# Mutating a nanobody against a VOC domain-containing protein

The nanobody covers a patch of this VOC domain-containing protein where short helices and strands meet exposed loops. The surface mixes charged side chains with nonpolar ones, and its glycines leave stretches of backbone open to approach.

Target sequence: MEQSIQAWLNVKSSRKALEFYKQAFSAIETYCLDMGDDGVVAKLSVVGAEFWIGEESPDHKNFSPESLGGATTRMVLITDSPEKLFDRALKAGASQIFPVSTAHGWKLGRVVDPFGHHWEIGHPVEN

Starting nanobody: EVQLVESGGGVVQPGGSLRLSCVASRIDYKLDLMAWYRQTPGNQRDWLATINNIDWENYADSVKGRFTVSRDNAKNTVYLQMNSLRPEDTALYYCRDLAEQYWGQGTLVTVSS

Predicted complex (target, then binder):
Amino acid sequence: MEQSIQAWLNVKSSRKALEFYKQAFSAIETYCLDMGDDGVVAKLSVVGAEFWIGEESPDHKNFSPESLGGATTRMVLITDSPEKLFDRALKAGASQIFPVSTAHGWKLGRVVDPFGHHWEIGHPVEN
Amino acid sequence: EVQLVESGGGVVQPGGSLRLSCVASRIDYKLDLMAWYRQTPGNQRDWLATINNIDWENYADSVKGRFTVSRDNAKNTVYLQMNSLRPEDTALYYCRDLAEQYWGQGTLVTVSS
């Protein structure tokens, strides 16, 4: 058996979030459970890297960035093609925080998605 | 530095309407992901509505159908139209830029007879 860690992103609109991540990051839906009025629970794969999405559950202290007024974490999406993926995220509805640039040993940019989760998109640079 | 300034609050009778405004201090400021919140004394801020840069709107169940969020980028402003106001809507109202991390001072709405 192989150990892993996978993020679970809480959102206000999980059906819209599913559509966004498929469009923005070419995410493949590898699991989806339709919860009716409670949205969806889905697992997504971006070139083999997996994460979960679901409707927030405040009763269990699973809050979305919208409910909190901000996020407590950010996702780092490591890719060889950061400009392409960054631009695609913007076209799908993300907002630019800063453009892809090289600094401090990284080539990356940052967006916030329509649900308030932040994504840094890039890769470390070789010395 | 950017300030978000809420305005449009006031005293209104039950059943009345108000339109709140949230204005950014810089003309080139992006209002791409904006949200409205309200707070009563001793309580946490409650999320009310969000509008993003592709005009997706989302609303809390408590205000759905009564409140409408909108944006006018030419005026650097986000609005919250509040209709059918109730005494429980009495609160301090804030806008927030979810891409940045600042809260404004808020604008007070009082709904009373």

All structures and binding changes here are computed predictions, unconfirmed by measurement. Numbering runs sequentially along each chain rather than following an antibody scheme. Mutations are always in the nanobody, whose binding loops are CDR1 to CDR3. Each mutant is built on and compared with the template, the best design so far.

## Mutant 1

Problem: L33 in CDR1 rests against target V112 and P114, and N52 in CDR2 also touches that proline. What do L33Y and N52L do?

Solution: Predicted affinity falls sharply, and no reliable binding pose emerges. Tyrosine may be too bulky, or leucine may remove a useful polar group. Both are discarded.

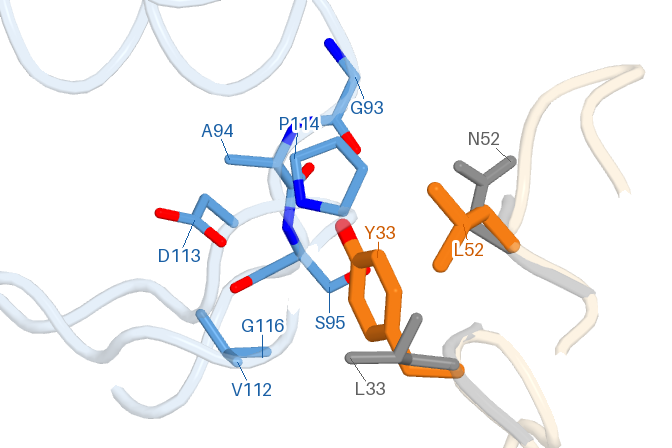
L33Y and N52L on the template's pose near target V112 and P114, with old side chains gray, new ones orange and target residues blue. Here and below, any dashes link polar atoms that lie close in one sampled model; the text goes by what most predictions agree on, which may be fewer bonds.

## Mutant 2

Problem: In CDR2, W56 lies against target K16 and F115, and N58 hydrogen-bonds to target S13. R96 in CDR3 bonds to the backbone of target G69. How do W56M, N58D and R96Q fare?

Solution: They are predicted to be very damaging and are dropped. With the pose uncertain, one can only suspect the lost aromatic ring or the new negative charge near target E66.

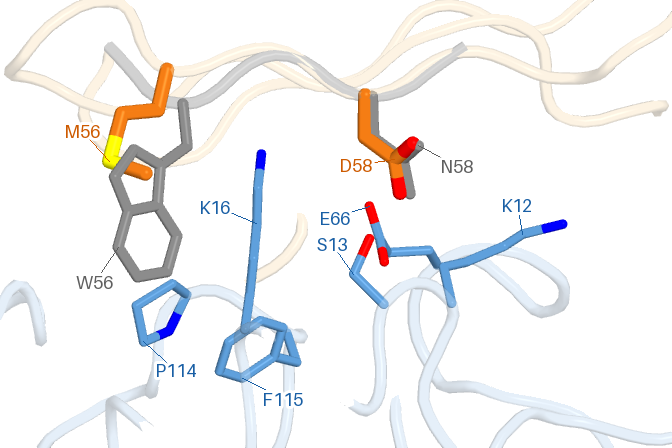
W56M and N58D on the template's pose, beside target S13, K16, E66 and F115.

## Mutant 3

Problem: N53 in CDR2 hydrogen-bonds to the backbone of target A94. What follows from N53I?

Solution: Modelled binding is far weaker, with no dependable pose, so N53 stays. Isoleucine's side chain cannot hydrogen-bond, which suggests that this exposed backbone needs a polar partner.

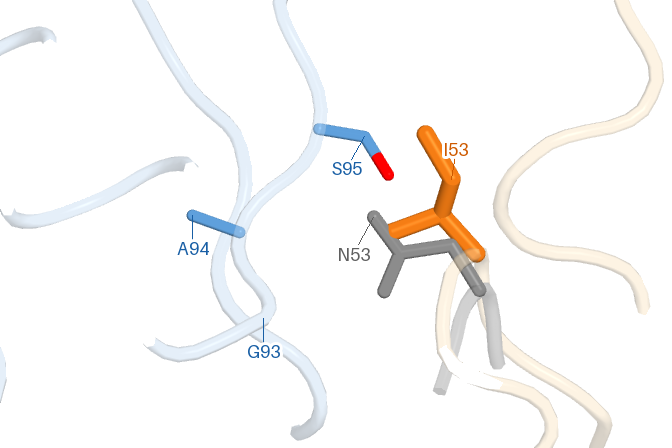
N53I beside target G93, A94 and S95.

## Mutant 4

Problem: L33 touches target V112 and P114, N53 bonds to target A94, and L98 in CDR3 lies against target E66 and G69. What about L33M, N53K and L98N?

Solution: The trio is predicted to diminish binding greatly and is set aside. No clear pose remains. Making position 98 polar could spoil its packing, but no mutation is isolated.

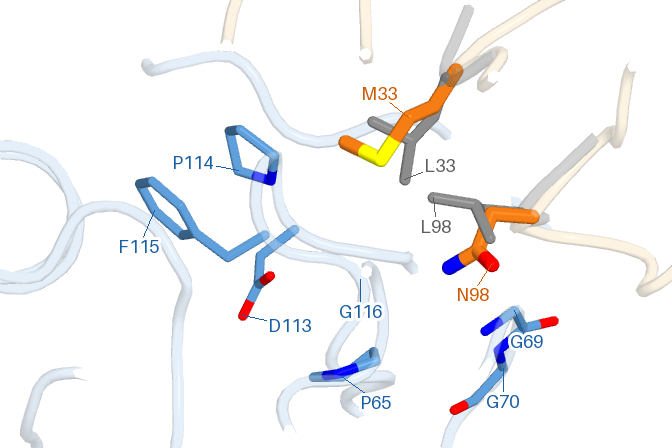
L98N and L33M on the template's pose, near target P65, G69 and P114.

## Mutant 5

Problem: N53 bonds to target A94, W56 meets target K16 and F115, and R96 bonds to target G69. What is the effect of N53W, W56F and R96W?

Solution: The modelled interaction gets much weaker and the pose becomes doubtful. Rigid rings replacing two polar side chains may fit poorly against backbone. The template stands.

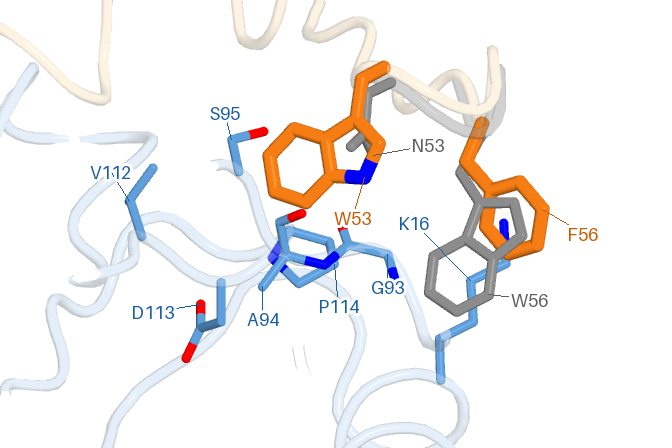
N53W and W56F on the template's pose, near target K16, A94 and P114.

## Mutant 6

Problem: N52 touches target P114, and N53 bonds to target A94. How does CDR2 respond to N52T and N53L?

Solution: Predicted affinity drops steeply, and neither is kept. The model cannot place the nanobody reliably. Leucine, like isoleucine, lacks a hydrogen-bonding group for position 53, though N52T may contribute.

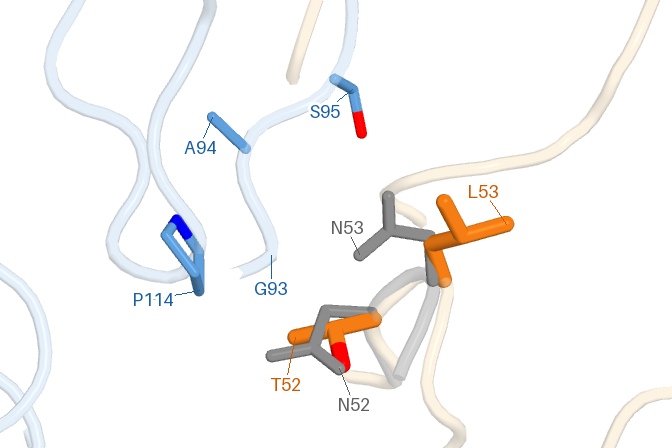
N53L and N52T on the template's pose, beside target A94 and P114.

## Mutant 7

Problem: I54 in CDR2 sits against target G93. What does I54P do?

Solution: It is predicted to be severely damaging, leaving no trustworthy pose, and is rejected. Proline restricts the backbone and may distort the loop.

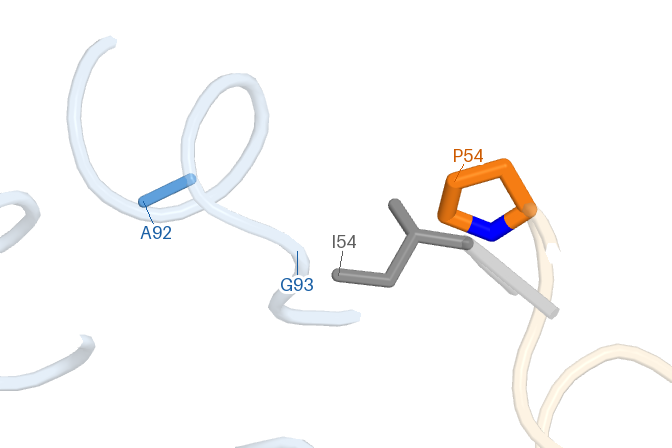
I54P on the template's pose, beside target A92 and G93.

## Mutant 8

Problem: Starting again from I54 and its contact with target G93, what does I54L do?

Solution: Predicted binding is stronger, and L54 enters the template. It keeps target G93 and also reaches P114. Leucine branches farther from the backbone than isoleucine, which probably helps it meet the proline ring.

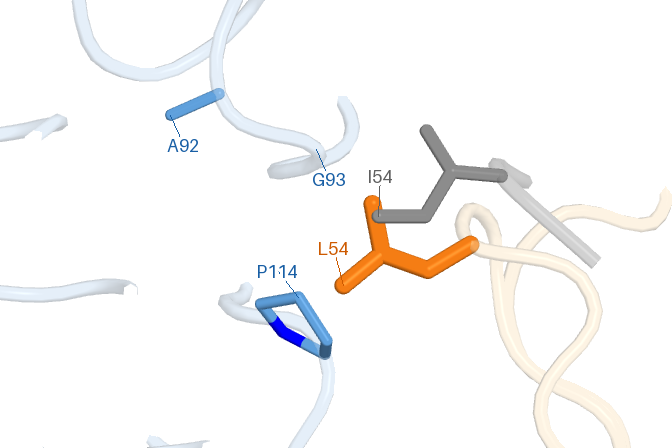
I54L beside target A92, G93 and P114.

## Mutant 9

Problem: R96 bonds to the backbone of target G69, and L98 contacts target E66 and G69. What comes of R96E and L98F?

Solution: The pair is predicted to diminish binding heavily and is discarded. No pose is convincing. Glutamate cannot donate a hydrogen bond to a backbone carbonyl, and phenylalanine may crowd the site.

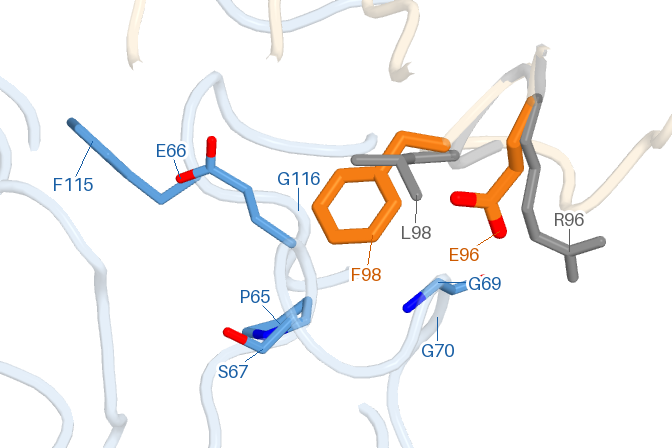
L98F and R96E on the template's pose, near target E66, G69 and G70.

## Mutant 10

Problem: M34 in CDR1 has no lasting target contact. N53 now bonds to the backbone of target G93 and A94, and R96 to that of target G69. How do M34V, N53K and R96L fare?

Solution: Predicted affinity rises, and all three are carried forward. K53 bonds to the backbone of target L90 and A94, plausibly because lysine is a long, flexible donor. L96 touches target G69 without a hydrogen bond, and V34 stays off the interface. The nanobody's Q101 gains contact with target G70, while its Y37 loses G69. Credit cannot be divided.

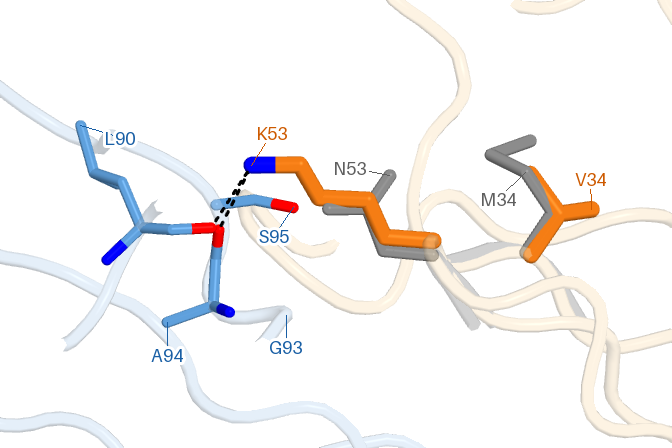
N53K and M34V, with target L90, G93 and A94.

## Mutant 11

Problem: A99 in CDR3 uses its backbone to hydrogen-bond with target H118. What does A99P change?

Solution: It is predicted to be tolerated, with binding about the same, so the template keeps A99. Proline contacts target V112 but lacks the hydrogen bond, and the two effects may cancel.

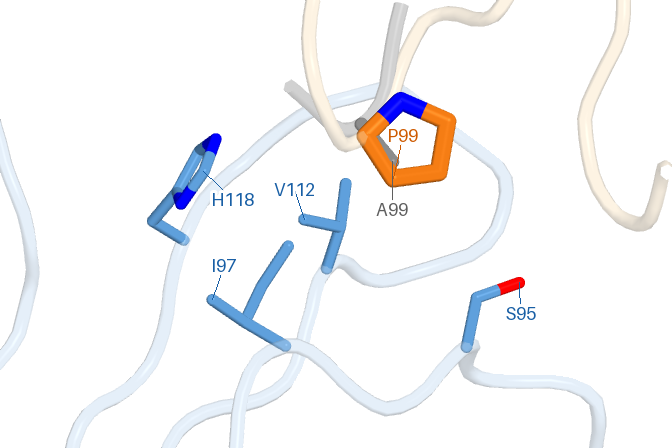
A99P among target I97, V112 and H118.

## Mutant 12

Problem: K53 bonds to the backbone of target L90 and A94, and L98 touches target E66 and G69. What results from K53E and L98I?

Solution: Predicted binding is far weaker, without a credible pose, and both are dropped. Glutamate would face carbonyl oxygens with no hydrogen to offer, and isoleucine's different branching may also matter.

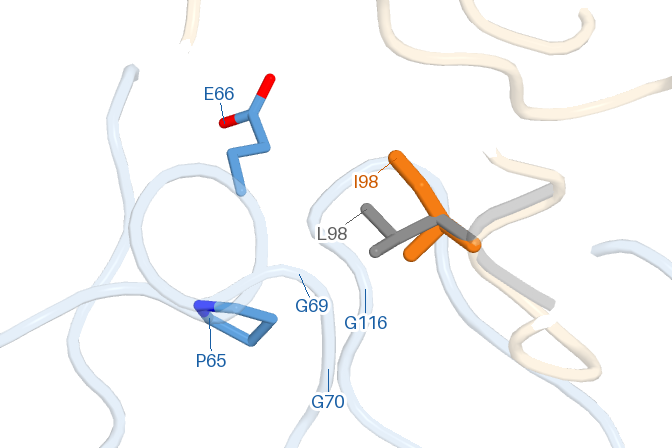
L98I on the template's pose, near target P65, E66 and G69.

## Mutant 13

Problem: L33 lies against target V112 and P114. What does L33M do alone?

Solution: It is predicted to boost binding and joins the template. Methionine keeps both partners. The nanobody's Y37 touches target G69 and bonds to its backbone, its W47 reaches target S67, and K53 loses the bond to target L90. An unbranched side chain may let the nanobody settle more comfortably.

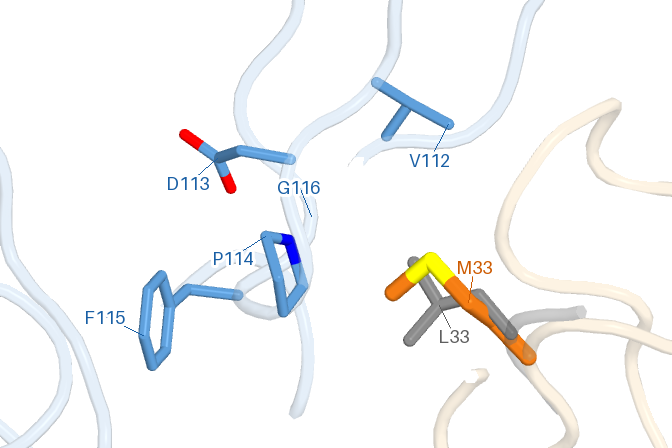
L33M beside target V112, P114 and F115.

## Mutant 14

Problem: L54 contacts target G93 and P114, and L98 contacts target E66 and G69. What happens with L54I and L98S?

Solution: The modelled interaction gets far weaker, the pose is unresolved, and the template is unchanged. Earlier designs held their pose with I54, so small, polar S98 is the likelier cause.

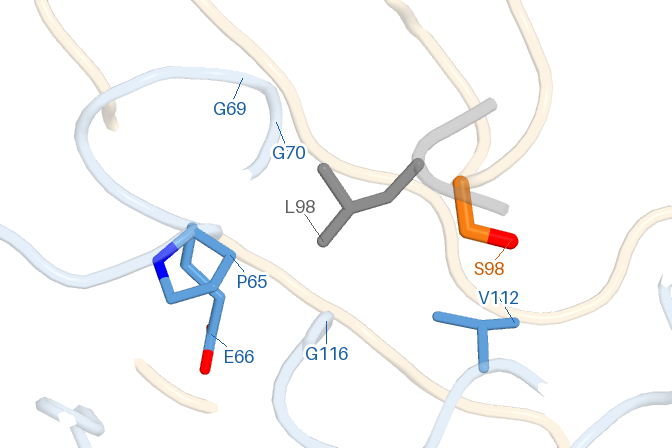
L98S on the template's pose, near target E66, G69 and V112.

## Mutant 15

Problem: K30 in CDR1 makes no persistent target contact, and A99 now only grazes target I97, V112 and H118. What do K30R and A99P do together?

Solution: They are predicted to be advantageous, and both are adopted. P99 rests against target V112, and its backbone bonds to target H118. R30 stays clear of the target. The contrast with mutant 11 could reflect R30 or the template's new M33.

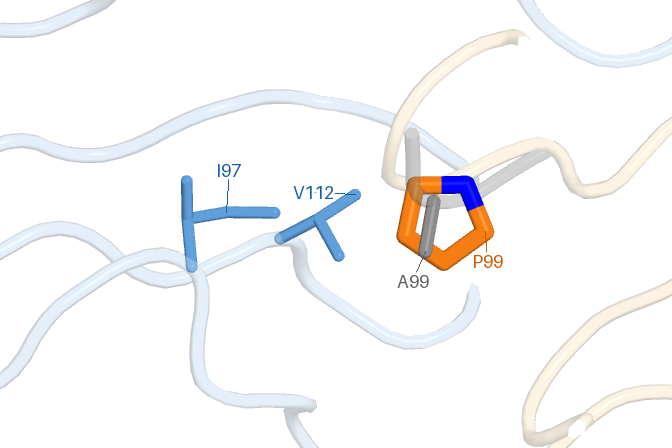
A99P beside target I97 and V112.

## Mutant 16

Problem: In CDR3, L96 touches target G69 and E100 touches target I97. What is the effect of L96A and E100Y?

Solution: The modelled interaction gets stronger, and the pair enters the template. Y100 keeps target I97 and bonds to the backbone of target Q96, while A96 loses contact. A ring plausibly suits isoleucine better than a carboxylate does, though neither mutation is tested alone.

Elsewhere, the nanobody's R45 bonds to the backbone of target L68, P99 meets target S95, and W103 meets target G69. Its D32 no longer packs against target S95, and Y37 loses its bond to target G69.

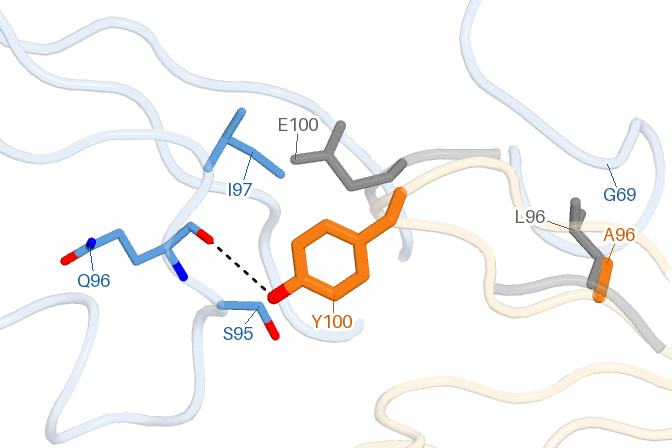
E100Y and L96A, with target G69, Q96 and I97.

## Mutant 17

Problem: N58 touches target K12 and hydrogen-bonds to target S13 and E66. How does N58E fare?

Solution: Predicted affinity falls markedly, so N58 stays. Glutamate still touches target K12 and forms a salt bridge with K16, but both hydrogen bonds go, as do the recent R45 and P99 contacts. Asparagine can both donate and accept, whereas glutamate probably repels target E66.

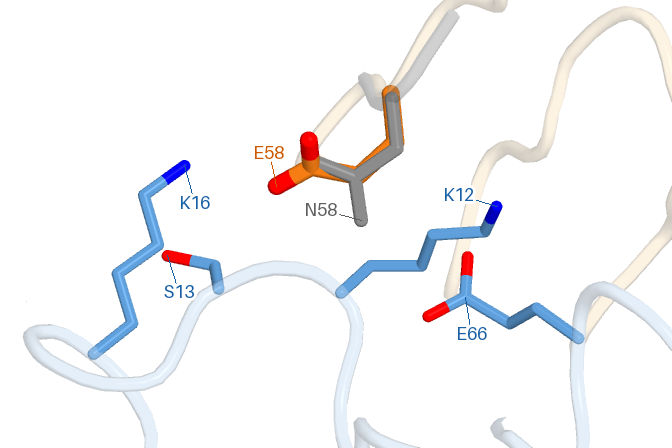
N58E among target K12, S13, K16 and E66.

## Mutant 18

Problem: N52 now bonds to the backbone of target P114, while Y100 bonds to target Q96 and touches I97. What follows from N52L and Y100R?

Solution: Predicted binding is much weaker, with no secure pose, and neither is retained. Leucine cannot make asparagine's bond, and arginine may suit target I97 poorly. N52L is suspect because mutant 1 shares it.

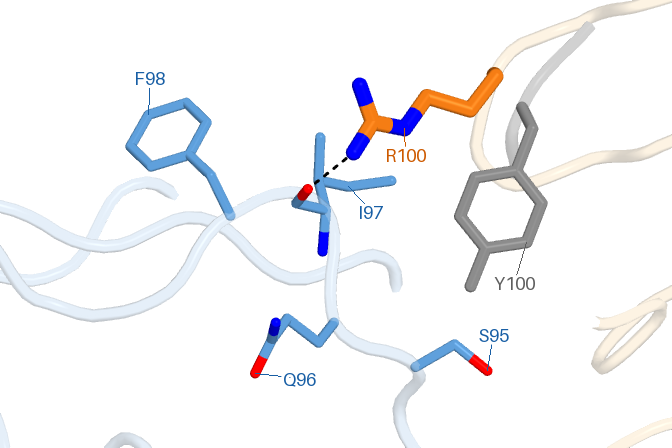
Y100R beside target S95, Q96, I97 and F98.

## Mutant 19

Problem: T50 in CDR2 touches and hydrogen-bonds to target E66. What does T50I do?

Solution: It is predicted to diminish binding substantially and is rejected. Isoleucine touches target E66 but cannot bond to it, probably leaving the carboxylate short of a partner. The nanobody's M33 also loses target E66, and Y37's renewed bond to target G69 does not compensate.

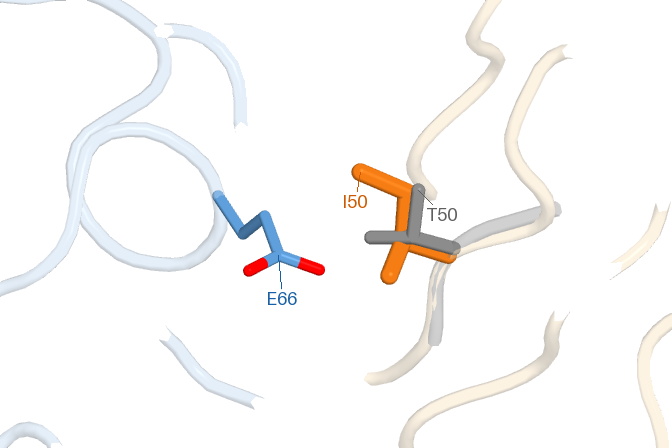
T50I beside target E66.

## What the target wants

The best design is mutant 16, which carries K30R, L33M, M34V, N53K, I54L, R96A, A99P and E100Y. Its modelled interface is confident, and its predicted binding is far stronger than at the start.

Final nanobody: EVQLVESGGGVVQPGGSLRLSCVASRIDYRLDMVAWYRQTPGNQRDWLATINKLDWENYADSVKGRFTVSRDNAKNTVYLQMNSLRPEDTALYYCADLPYQYWGQGTLVTVSS

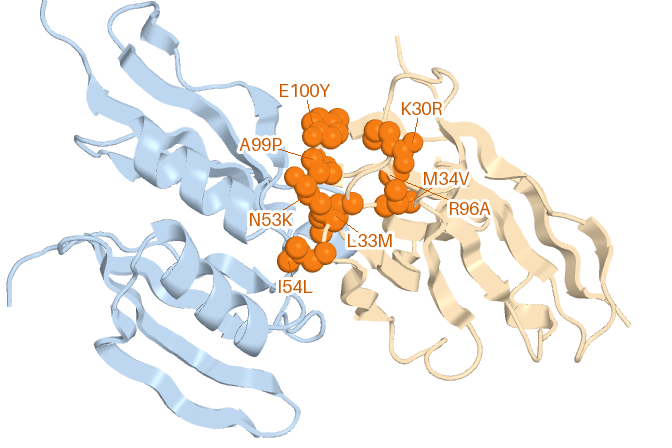
The final complex, with the target pale blue, the nanobody pale orange and side chains that differ from the start as orange spheres.

The predictions favor neutral hydrogen-bonding side chains around target E66 and S13, supplied by the nanobody's T50 and N58. They also favor donors facing exposed target backbone: K53 at A94, N52 at P114, and framework residues Y37 and R45 at E66 and L68.

Nonpolar contacts call for a well-matched shape. Flexible M33 and L54 meet target P114, W56 covers target K16 and F115, and P99 and Y100 lie along target V112 and I97. Leucine looks safest at 98, since every replacement comes with a large predicted loss, though always alongside other mutations. Position 96 does not need its arginine.

The predictions argue against isoleucine at 50 or 53, proline at 54, and glutamate at 58, even when it gains a salt bridge.